The binder covered a largely helical surface of its target, an HTH myb-type domain-containing protein from Rhizophagus, where aromatic side chains lay among many arginines and lysines. Such a surface offers rings to pack against and positive charges to pair with. The design was a 70-residue minibinder that met it with two helices.

The target sequence was: MPRASFNKDIDAIIVNTMKIFHHRSDCFDIISKKIPDRNKRQIVFRWRNTLDPRLCGDSLTLQEKNFIDNEIFVYLNCNKIINWRKIIENVERHFGRRHGDRKLKYYWFKVKKYQREITGVAKEPMFAPAFNNNPFKMHPIF

The starting binder was: QSESSSEEMAELEEFFAELQEMLAEVMEEYKKAKAQGDEQEALIYQEMYEFLVEDLADIADELLDMAAQQ

Folding the sequences together gives this model.
């Protein structure tokens, strides 16, 4: 049984069901009943990172990057776990553009990698100063 | 099956490989954080690892879809 045909059918079910039930708190439970081959977590992940039509396809702007760096810096300085969903919502509120978890998390990891490479392992590892003039071009999520 | 579709598959395969490298790097950073007793840092990389595993599985499904169409 080819997985390819089944994956396209799953996406259609998710998108069409969300068109009707996006306002309901149990929308992913409804979708889950229609897709017995996937658990709810997989369906939420697929929606949030790939299928949601609100997702902006463009790369993060410099202004968005600076905002995200400062948001993460606040969480880390308060010894709190990073709330990625809240940062995504705040970016959308400030800039009118919604980006997925994938785009923000991979951006953040690349910034940390760049900071490690510049400073070696001896410097404090987190986003202590806002440092985000990165000429490296991230390919947006496909 | 177009050449444009083949280019899209190759781009996704390259992205998949990039994420596999990122996963290995995340695992190393997790180990460093645990060795240093940095609980917050270790948790951040644990969450990133779990996200990458889910994303790699999702992309692998998409690559299989594209391959079946060729």
């Amino acid at each position: 049984m080819p997985r390819a045909s089944f994956n396209k059918d799953i996406d259609a079910i998710i998108v069409n069901t969300m068109k009707i039930f996006h306002h309901r708190s149990d929308c992913f439970d409804i979708i889950s009943k229609k897709i017995p081959d996937r658990n709810k977590r997989q369906i939420v992940f697929r929606w949030r990172n790939t299928l949601d039509p609100r997702l902006c396809g463009d790369s993060l702007t410099l202004q968005e990057k600076n905002f995200i760096d400062n948001e993460i810096f606040v969480y880390l300085n308060c010894n709190k776990i990073i709330n990625w969903r809240k940062i995504i919502e705040n970016v959308e509120r400030h800039f009118g553009r919604r980006h997925g978890d994938r785009k923000l998390k991979y951006y953040w990891f690349k910034v940390k990698k760049y900071q490690r490479e510049i400073t070696g392992v001896a410097k404090e590892p987190m986003f202590a100063p806002a440092f985000n003039n990165n000429p490296f071009k991230m390919h947006p999520i496909f | 099956q177009s050449e444009s579709s083949s280019e899209e598959m190759a781009e996704l395969e390259e992205f998949f490989a990039e994420l596999q490298e990122m996963l290995a790097e995340v695992m190393e950073e997790y180990k460093k954080a645990k060795a240093q007793g940095d609980e917050q840092e270790a948790l951040i990389y644990q969450e990133m690892y779990e996200f990458l595993v889910e994303d790699l599985a999702d992309i692998a499904d998409e690559l299989l879809d594209m391959a079946a169409q060729q």

All structures and binding outcomes here were predicted from modeled interfaces, and none was measured. Each candidate was compared with its parent, the best design up to that point. Swapped residues always belonged to the binder, and because swaps came in pairs, an outcome could rarely be assigned to just one.

The first candidate had isoleucine in place of Phe51 and phenylalanine in place of Gln69, and it came out behind in the prediction. On the second helix, Phe51 had packed against the target's Phe45, Asn49, Asp101, Arg102, Lys105 and Tyr106. Isoleucine reached only Arg102 and Tyr106, and the binder shifted, suggesting that a short, branched side chain could not replace the ring. Phe69 found no steady partner.

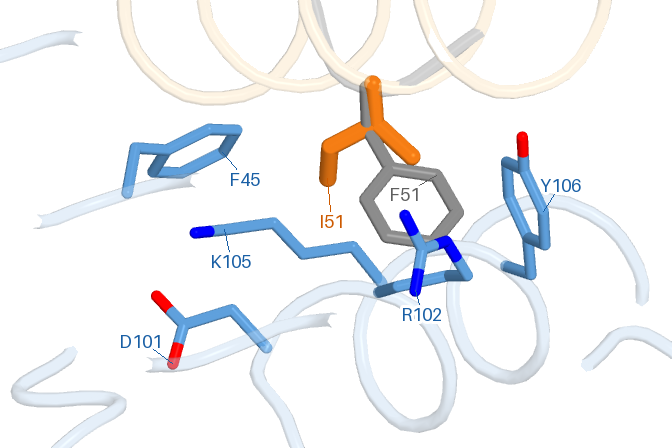
Isoleucine (orange) in place of Phe51 (gray) is shown near the target's Phe45, Arg102 and Tyr106 (blue), with the old binder laid onto the new pose. Throughout, dashed lines are the polar contacts of just the one model drawn; the text follows the consensus of the predictions, so the two can differ.

With methionine in place of Phe51 and glutamine in place of Glu54, predicted affinity was far lower. Methionine kept much of the ring's packing but missed the target's Asn49 and Asp101. Neutral Gln54 still lay against the target's Phe45 but gave up the salt bridge to its Arg41. The pose moved, and either loss may have contributed.

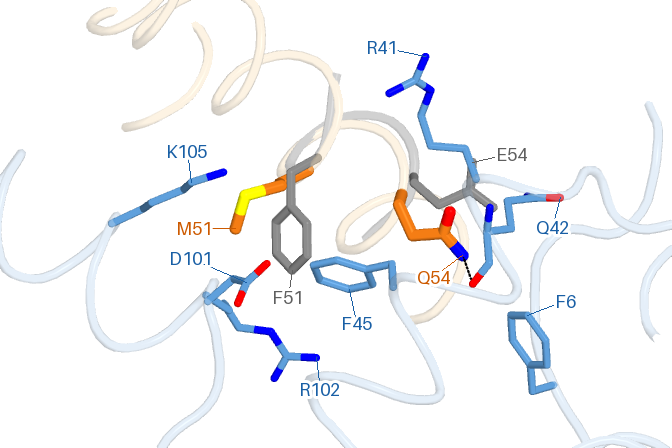
Methionine in place of Phe51 and glutamine in place of Glu54 are shown near the target's Arg41, Phe45 and Arg102, with the old binder overlaid on the new pose.

Methionine in place of Glu8, together with tyrosine in place of Phe51, came out far behind in the prediction. Position 8 made no lasting contact before or after. Tyrosine retained most of the ring's partners and hydrogen-bonded to the target's Asp101, but the binder shifted and its Glu54 lost the bridge to Arg41. Accommodating the extra hydroxyl may have disturbed the neighboring contacts.

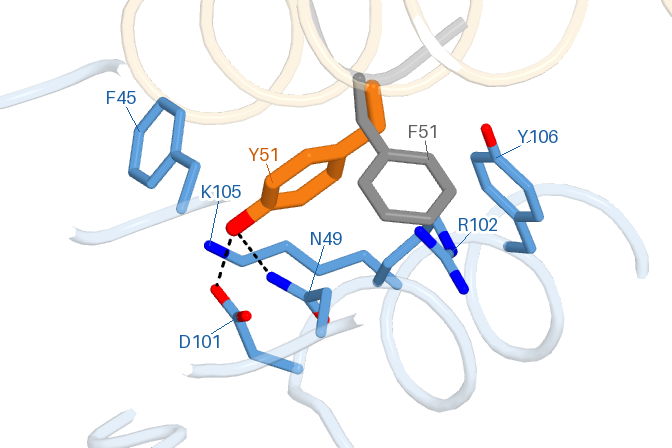
Tyrosine in place of Phe51 is shown among the target's Phe45, Asn49, Asp101 and Tyr106, with the old binder overlaid on the new pose.

Tryptophan in place of Glu41 and phenylalanine in place of Asp65 left predicted affinity about the same. Position 41, early in the second helix, traded a salt bridge with the target's Lys112 for packing on its Leu76 and Trp108. Phe65 still touched the target's Asn7 but could not hydrogen-bond to it. New nonpolar contact plausibly offset the lost polar bonds, and the parent stayed.

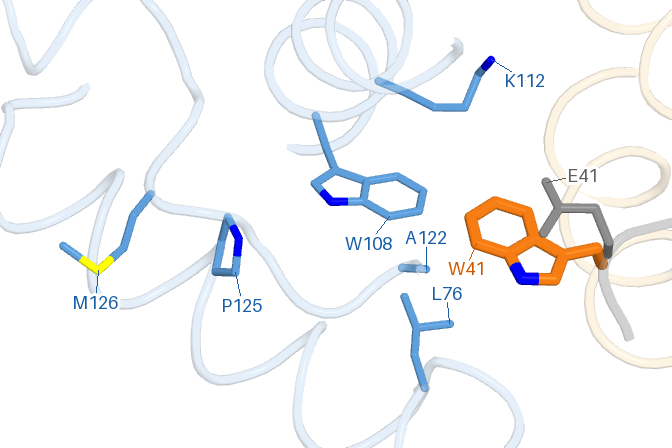
Tryptophan in place of Glu41 is shown with the target's Leu76, Trp108 and Lys112.

The next candidate carried leucine in place of Phe51 and alanine in place of Leu52, and its predicted affinity was far lower. Both original residues had packed on the target's Tyr106. The complex could not be placed reliably, so the new contacts were unknown, but shrinking both neighbors probably left that ring poorly covered.

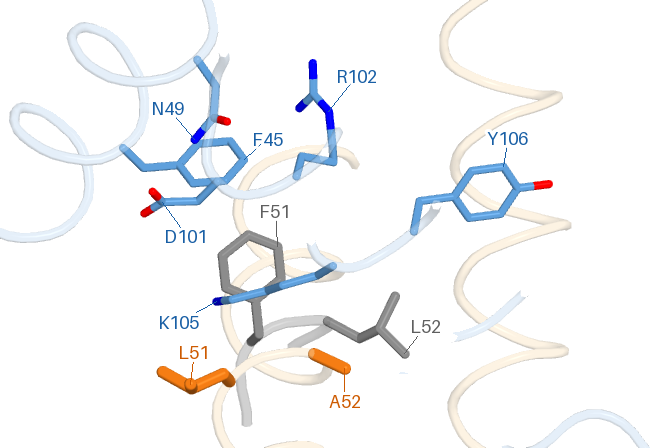
Leucine in place of Phe51 and alanine in place of Leu52 are shown with the target's Phe45, Arg102 and Tyr106.

Leucine in place of Glu41, paired with tyrosine in place of Phe51, came out behind in the prediction. Leu41 packed on the target's Trp108 and Lys112, without the former salt bridge. Tyr51 now hydrogen-bonded to the target's Asn49 and the backbone of its Arg102, while the binder's Phe15 and Met48 lost touch with Tyr106. Again, a new bond from the hydroxyl came with losses nearby.

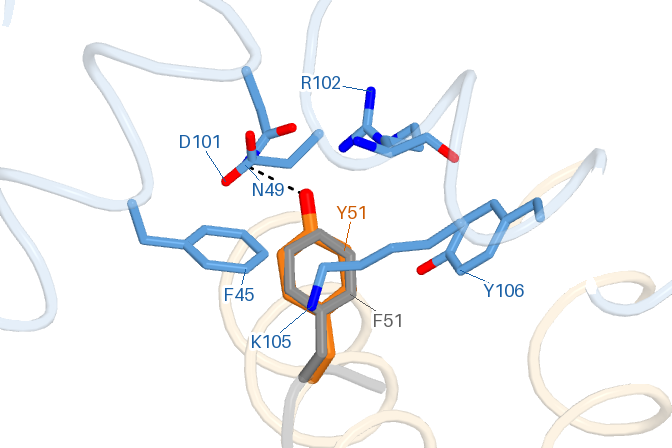
Tyrosine in place of Phe51 is shown beside the target's Asn49, Arg102 and Tyr106.

Predicted affinity was lower with isoleucine in place of Phe51 and valine in place of Leu64. Leu64 had only grazed the target's Arg3, and valine made no regular contact. Isoleucine again reached just the target's Arg102 and Tyr106 in a shifted pose. Seeing this with different accompanying swaps pointed to the missing ring as the likelier cause.

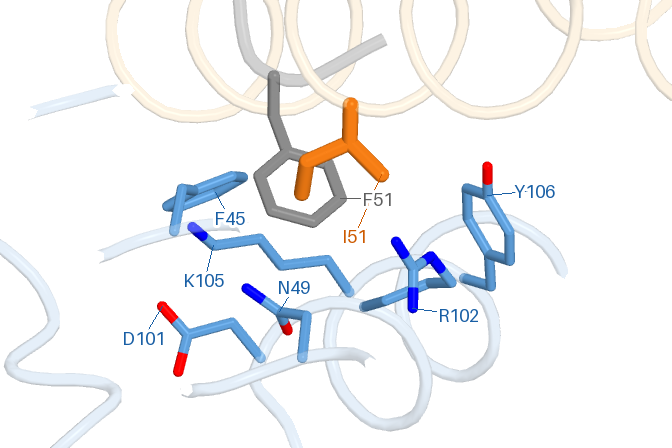
Isoleucine in place of Phe51 is shown with the target's Phe45, Arg102, Lys105 and Tyr106.

A candidate with arginine in place of Glu54 and valine in place of Ala68 fell far behind in the prediction. No trustworthy pose emerged. Ala68 had made no steady contact, whereas Glu54 had paired with the target's Arg41, so putting a positive charge opposite that arginine was the more plausible problem.

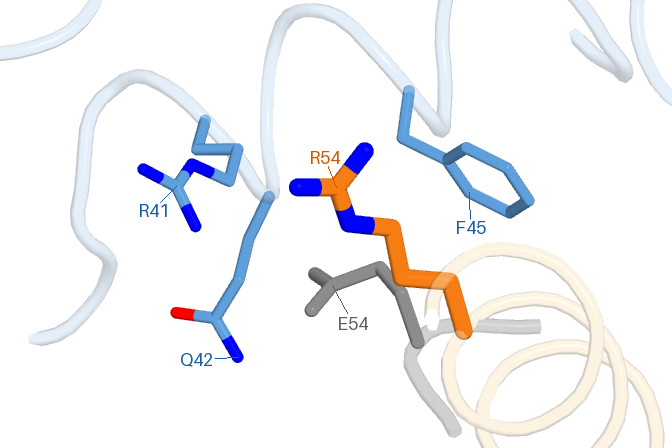
Arginine in place of Glu54 is shown with the target's Arg41, Gln42 and Phe45.

Aspartate in place of Glu11 and alanine in place of Val26, both on the first helix, came out roughly level with the parent in the prediction. Position 11 lost only a faint touch on the target's His139. Although the pose shifted, alanine still packed on the target's Phe109, suggesting that a small nonpolar group sufficed there. Neither swap was kept.

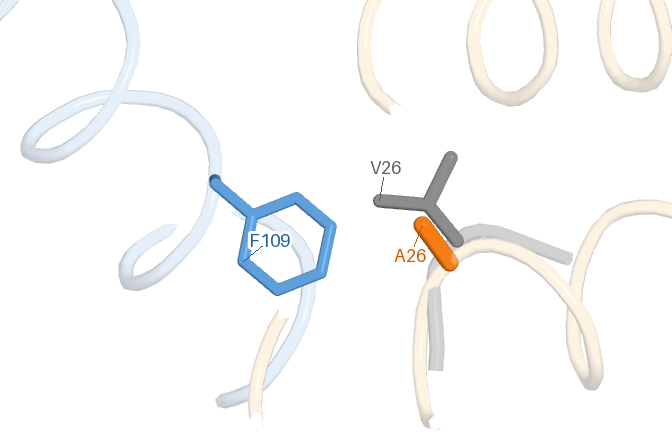
Alanine in place of Val26 is shown against the target's Phe109.

With asparagine in place of Glu47 and lysine in place of Leu64, the design came out far behind in the prediction. Position 47 only brushed the target's loop around Ile81 before and after, and position 64 lost its faint contact. The binder shifted, and its Asp58 lost a salt bridge to the target's Arg46. The local contacts explained little, though both swaps made the binder less negative against a positive surface.

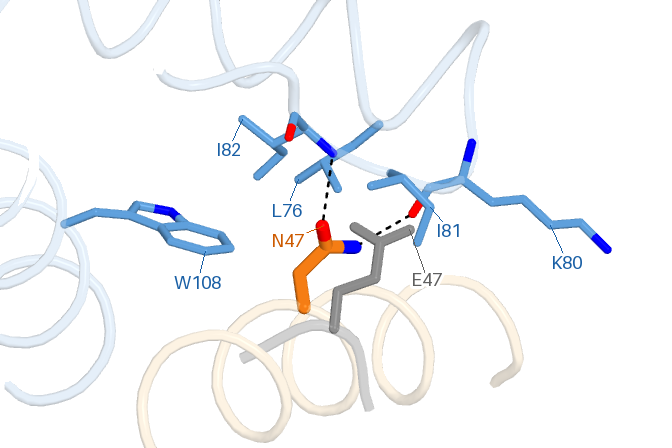
Asparagine in place of Glu47 is shown near the target's Ile81 and Ile82, with the old binder overlaid on the new pose.

Lysine in place of Met9 and phenylalanine in place of Met48 gave lower predicted affinity. Position 9 had no steady target partner either way. Phe48, midway along the second helix, kept methionine's packing on the target's Lys105, Tyr106 and Trp108 and added Phe109, while the binder's Phe15 lost Arg102 and Tyr106. A rigid ring may have fitted less comfortably than a flexible chain, despite touching more.

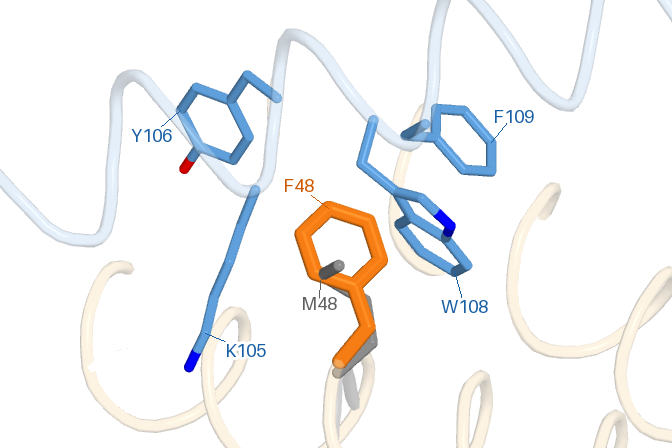
Phenylalanine in place of Met48 is shown among the target's Lys105, Tyr106, Trp108 and Phe109.

Arginine in place of Gln40 and glutamate in place of Asp55 sent predicted affinity far lower. The model found no dependable arrangement. Asp55 had packed on the target's Phe45, bridged to its Arg102 and hydrogen-bonded to its Tyr106, a network that an extra methylene could upset. Gln40 had lain close to the target's Lys80, however, so charge repulsion there was also possible.

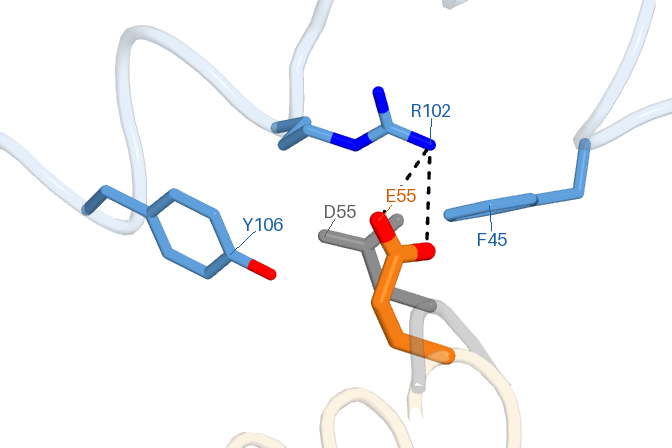
Glutamate in place of Asp55 is shown with the target's Phe45, Arg102 and Tyr106.

Aspartate in place of Glu54, with glutamine in place of Glu62, came out ahead in the prediction. The shorter acid preserved the bridge to the target's Arg41 and the packing on its Phe45. Gln62 rested against the target's Arg46 instead of forming a salt bridge. Farther along, the binder's Asp61 and Asp65 gained hydrogen bonds to the target's Ser5, Phe6 and Asn7, which suggested that this end of the helix had settled better. This candidate became the parent.

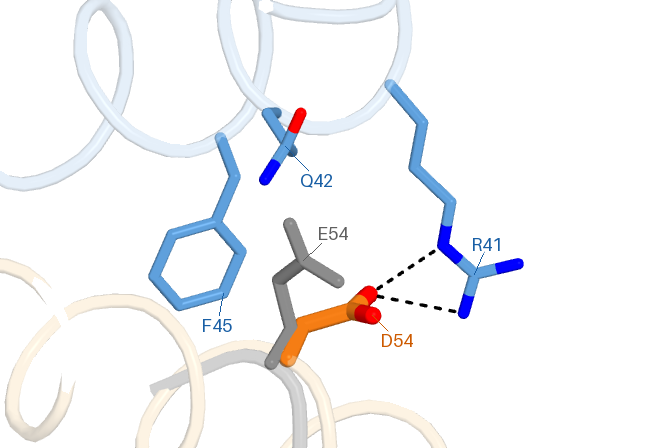
Aspartate in place of Glu54 is shown with the target's Arg41, Gln42 and Phe45.

On that parent, tryptophan in place of Asp58 and glutamine in place of Asp61 made predicted affinity far lower. The two acids had paired with the target's Arg46 and Arg38, respectively. Neither replacement held a steady contact, and the pose changed. Removing both charges while adding a bulky ring probably unseated this stretch of helix.

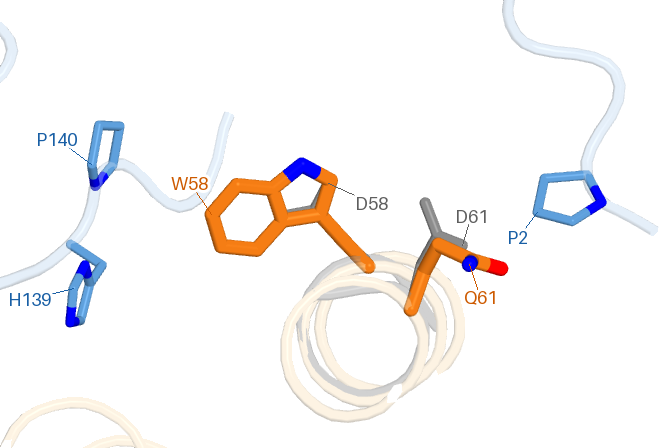
Tryptophan in place of Asp58 and glutamine in place of Asp61 are shown with the target's Pro2, His139 and Pro140, with the old binder overlaid on the new pose.

The prediction barely moved with lysine in place of Phe15 and glutamine in place of Glu50. Lys15 abandoned the ring's packing on the target's Arg102 and Tyr106, while Gln50 packed on its Arg41, which glutamate had scarcely reached. Unless that gain masked a loss, Phe15 contributed little, which made its lost contacts a weak explanation for earlier setbacks. The parent was unchanged.

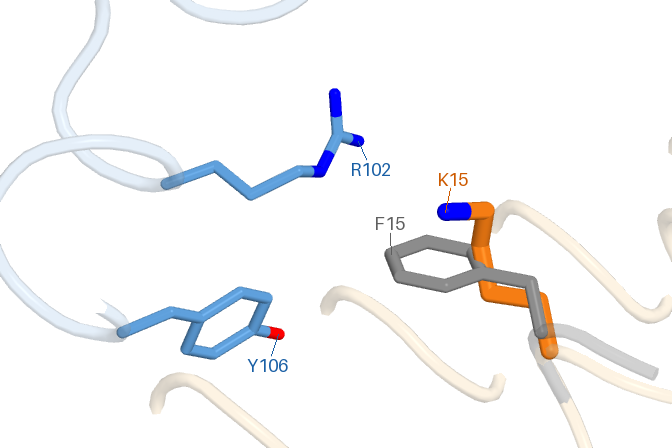
Lysine in place of Phe15 is shown with the target's Arg102 and Tyr106.

Phenylalanine in place of Glu29 and methionine in place of Glu41 gave higher predicted affinity. Late in the first helix, Glu29 had bridged to the target's Arg116, whereas the ring packed on its Phe109, Lys112, Lys113 and Arg116. Met41 exchanged the Lys112 salt bridge for contact with the target's Trp108. The pose shifted, and the binder's Gln40 hydrogen-bonded to the backbone of the target's Leu76 and Lys80. Covering rings and the nonpolar stems of basic side chains apparently outweighed the lost bridges. Both swaps were carried forward.

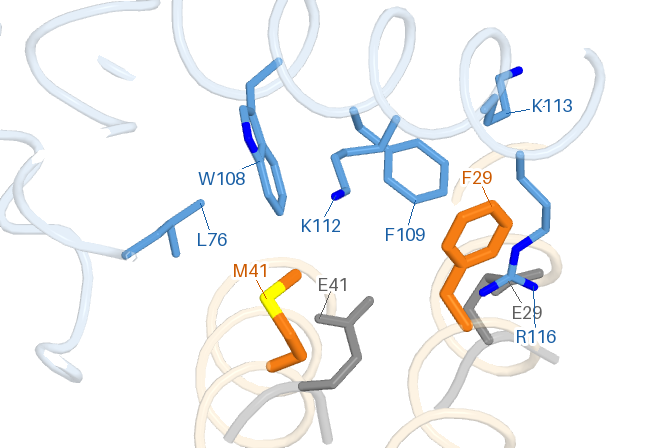
Phenylalanine in place of Glu29 and methionine in place of Glu41 are shown with the target's Trp108, Phe109, Lys112, Lys113 and Arg116.

Glutamate in place of Lys32 and leucine in place of Asp61 finished about even with this new parent in the prediction. Glu32 turned a like-charge encounter with the target's Arg116 into a salt bridge. Leu61 lost the bridge to the target's Arg38 but packed against it and kept a backbone hydrogen bond to the target's Asn7. Gain and loss may have canceled, and neither swap was retained.

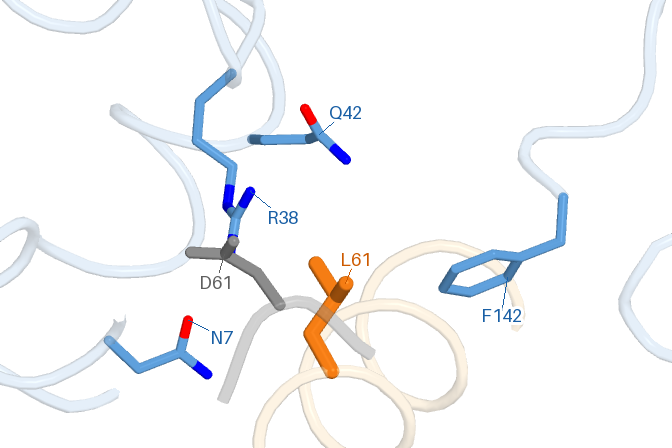
Leucine in place of Asp61 is shown with the target's Asn7 and Arg38.

The best design overall therefore had phenylalanine in place of Glu29, methionine in place of Glu41, aspartate in place of Glu54 and glutamine in place of Glu62. Its interface was modeled with confidence, and its predicted affinity was far higher than that of the starting binder.

Its sequence was: QSESSSEEMAELEEFFAELQEMLAEVMEFYKKAKAQGDEQMALIYQEMYEFLVDDLADIADQLLDMAAQQ

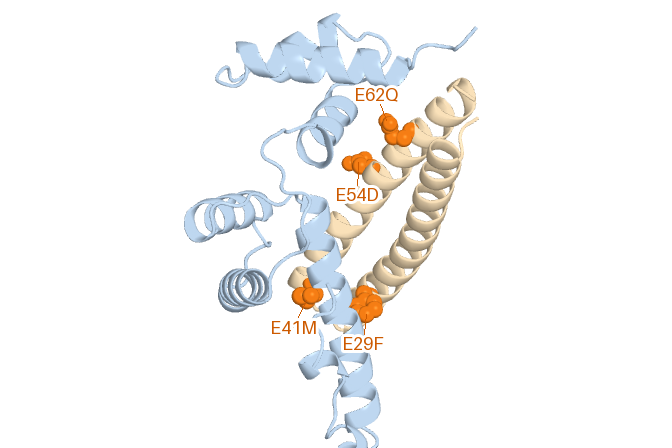
The whole final complex is shown with the target in pale blue, the binder in pale orange and the side chains that differ from the start as orange spheres.

For this target, the predictions favored a nonpolar center with well-placed acids beside it. At the center, the binder's Phe51 lay among the target's Phe45, Arg102 and Tyr106, supported by its own neighbors Met48 and Leu52. Every candidate that replaced Phe51 fell behind, even with tyrosine, though always alongside another swap. Aspartates at binder positions 54, 55 and 58 suited the target's Arg41, Arg102 and Arg46. Near the target's Trp108 and Phe109, the predictions favored phenylalanine at binder position 29 combined with methionine at 41, while positions 15, 26 and 61 appeared more forgiving.

The changes to avoid, judging from paired swaps, were shrinking or adding a hydroxyl to the binder's central ring, putting a ring at 48, removing or reversing the charge at 54, lengthening the acid at 55 and replacing the one at 58 with a bulky group. An added contact helped little in the predictions unless this central arrangement survived with it.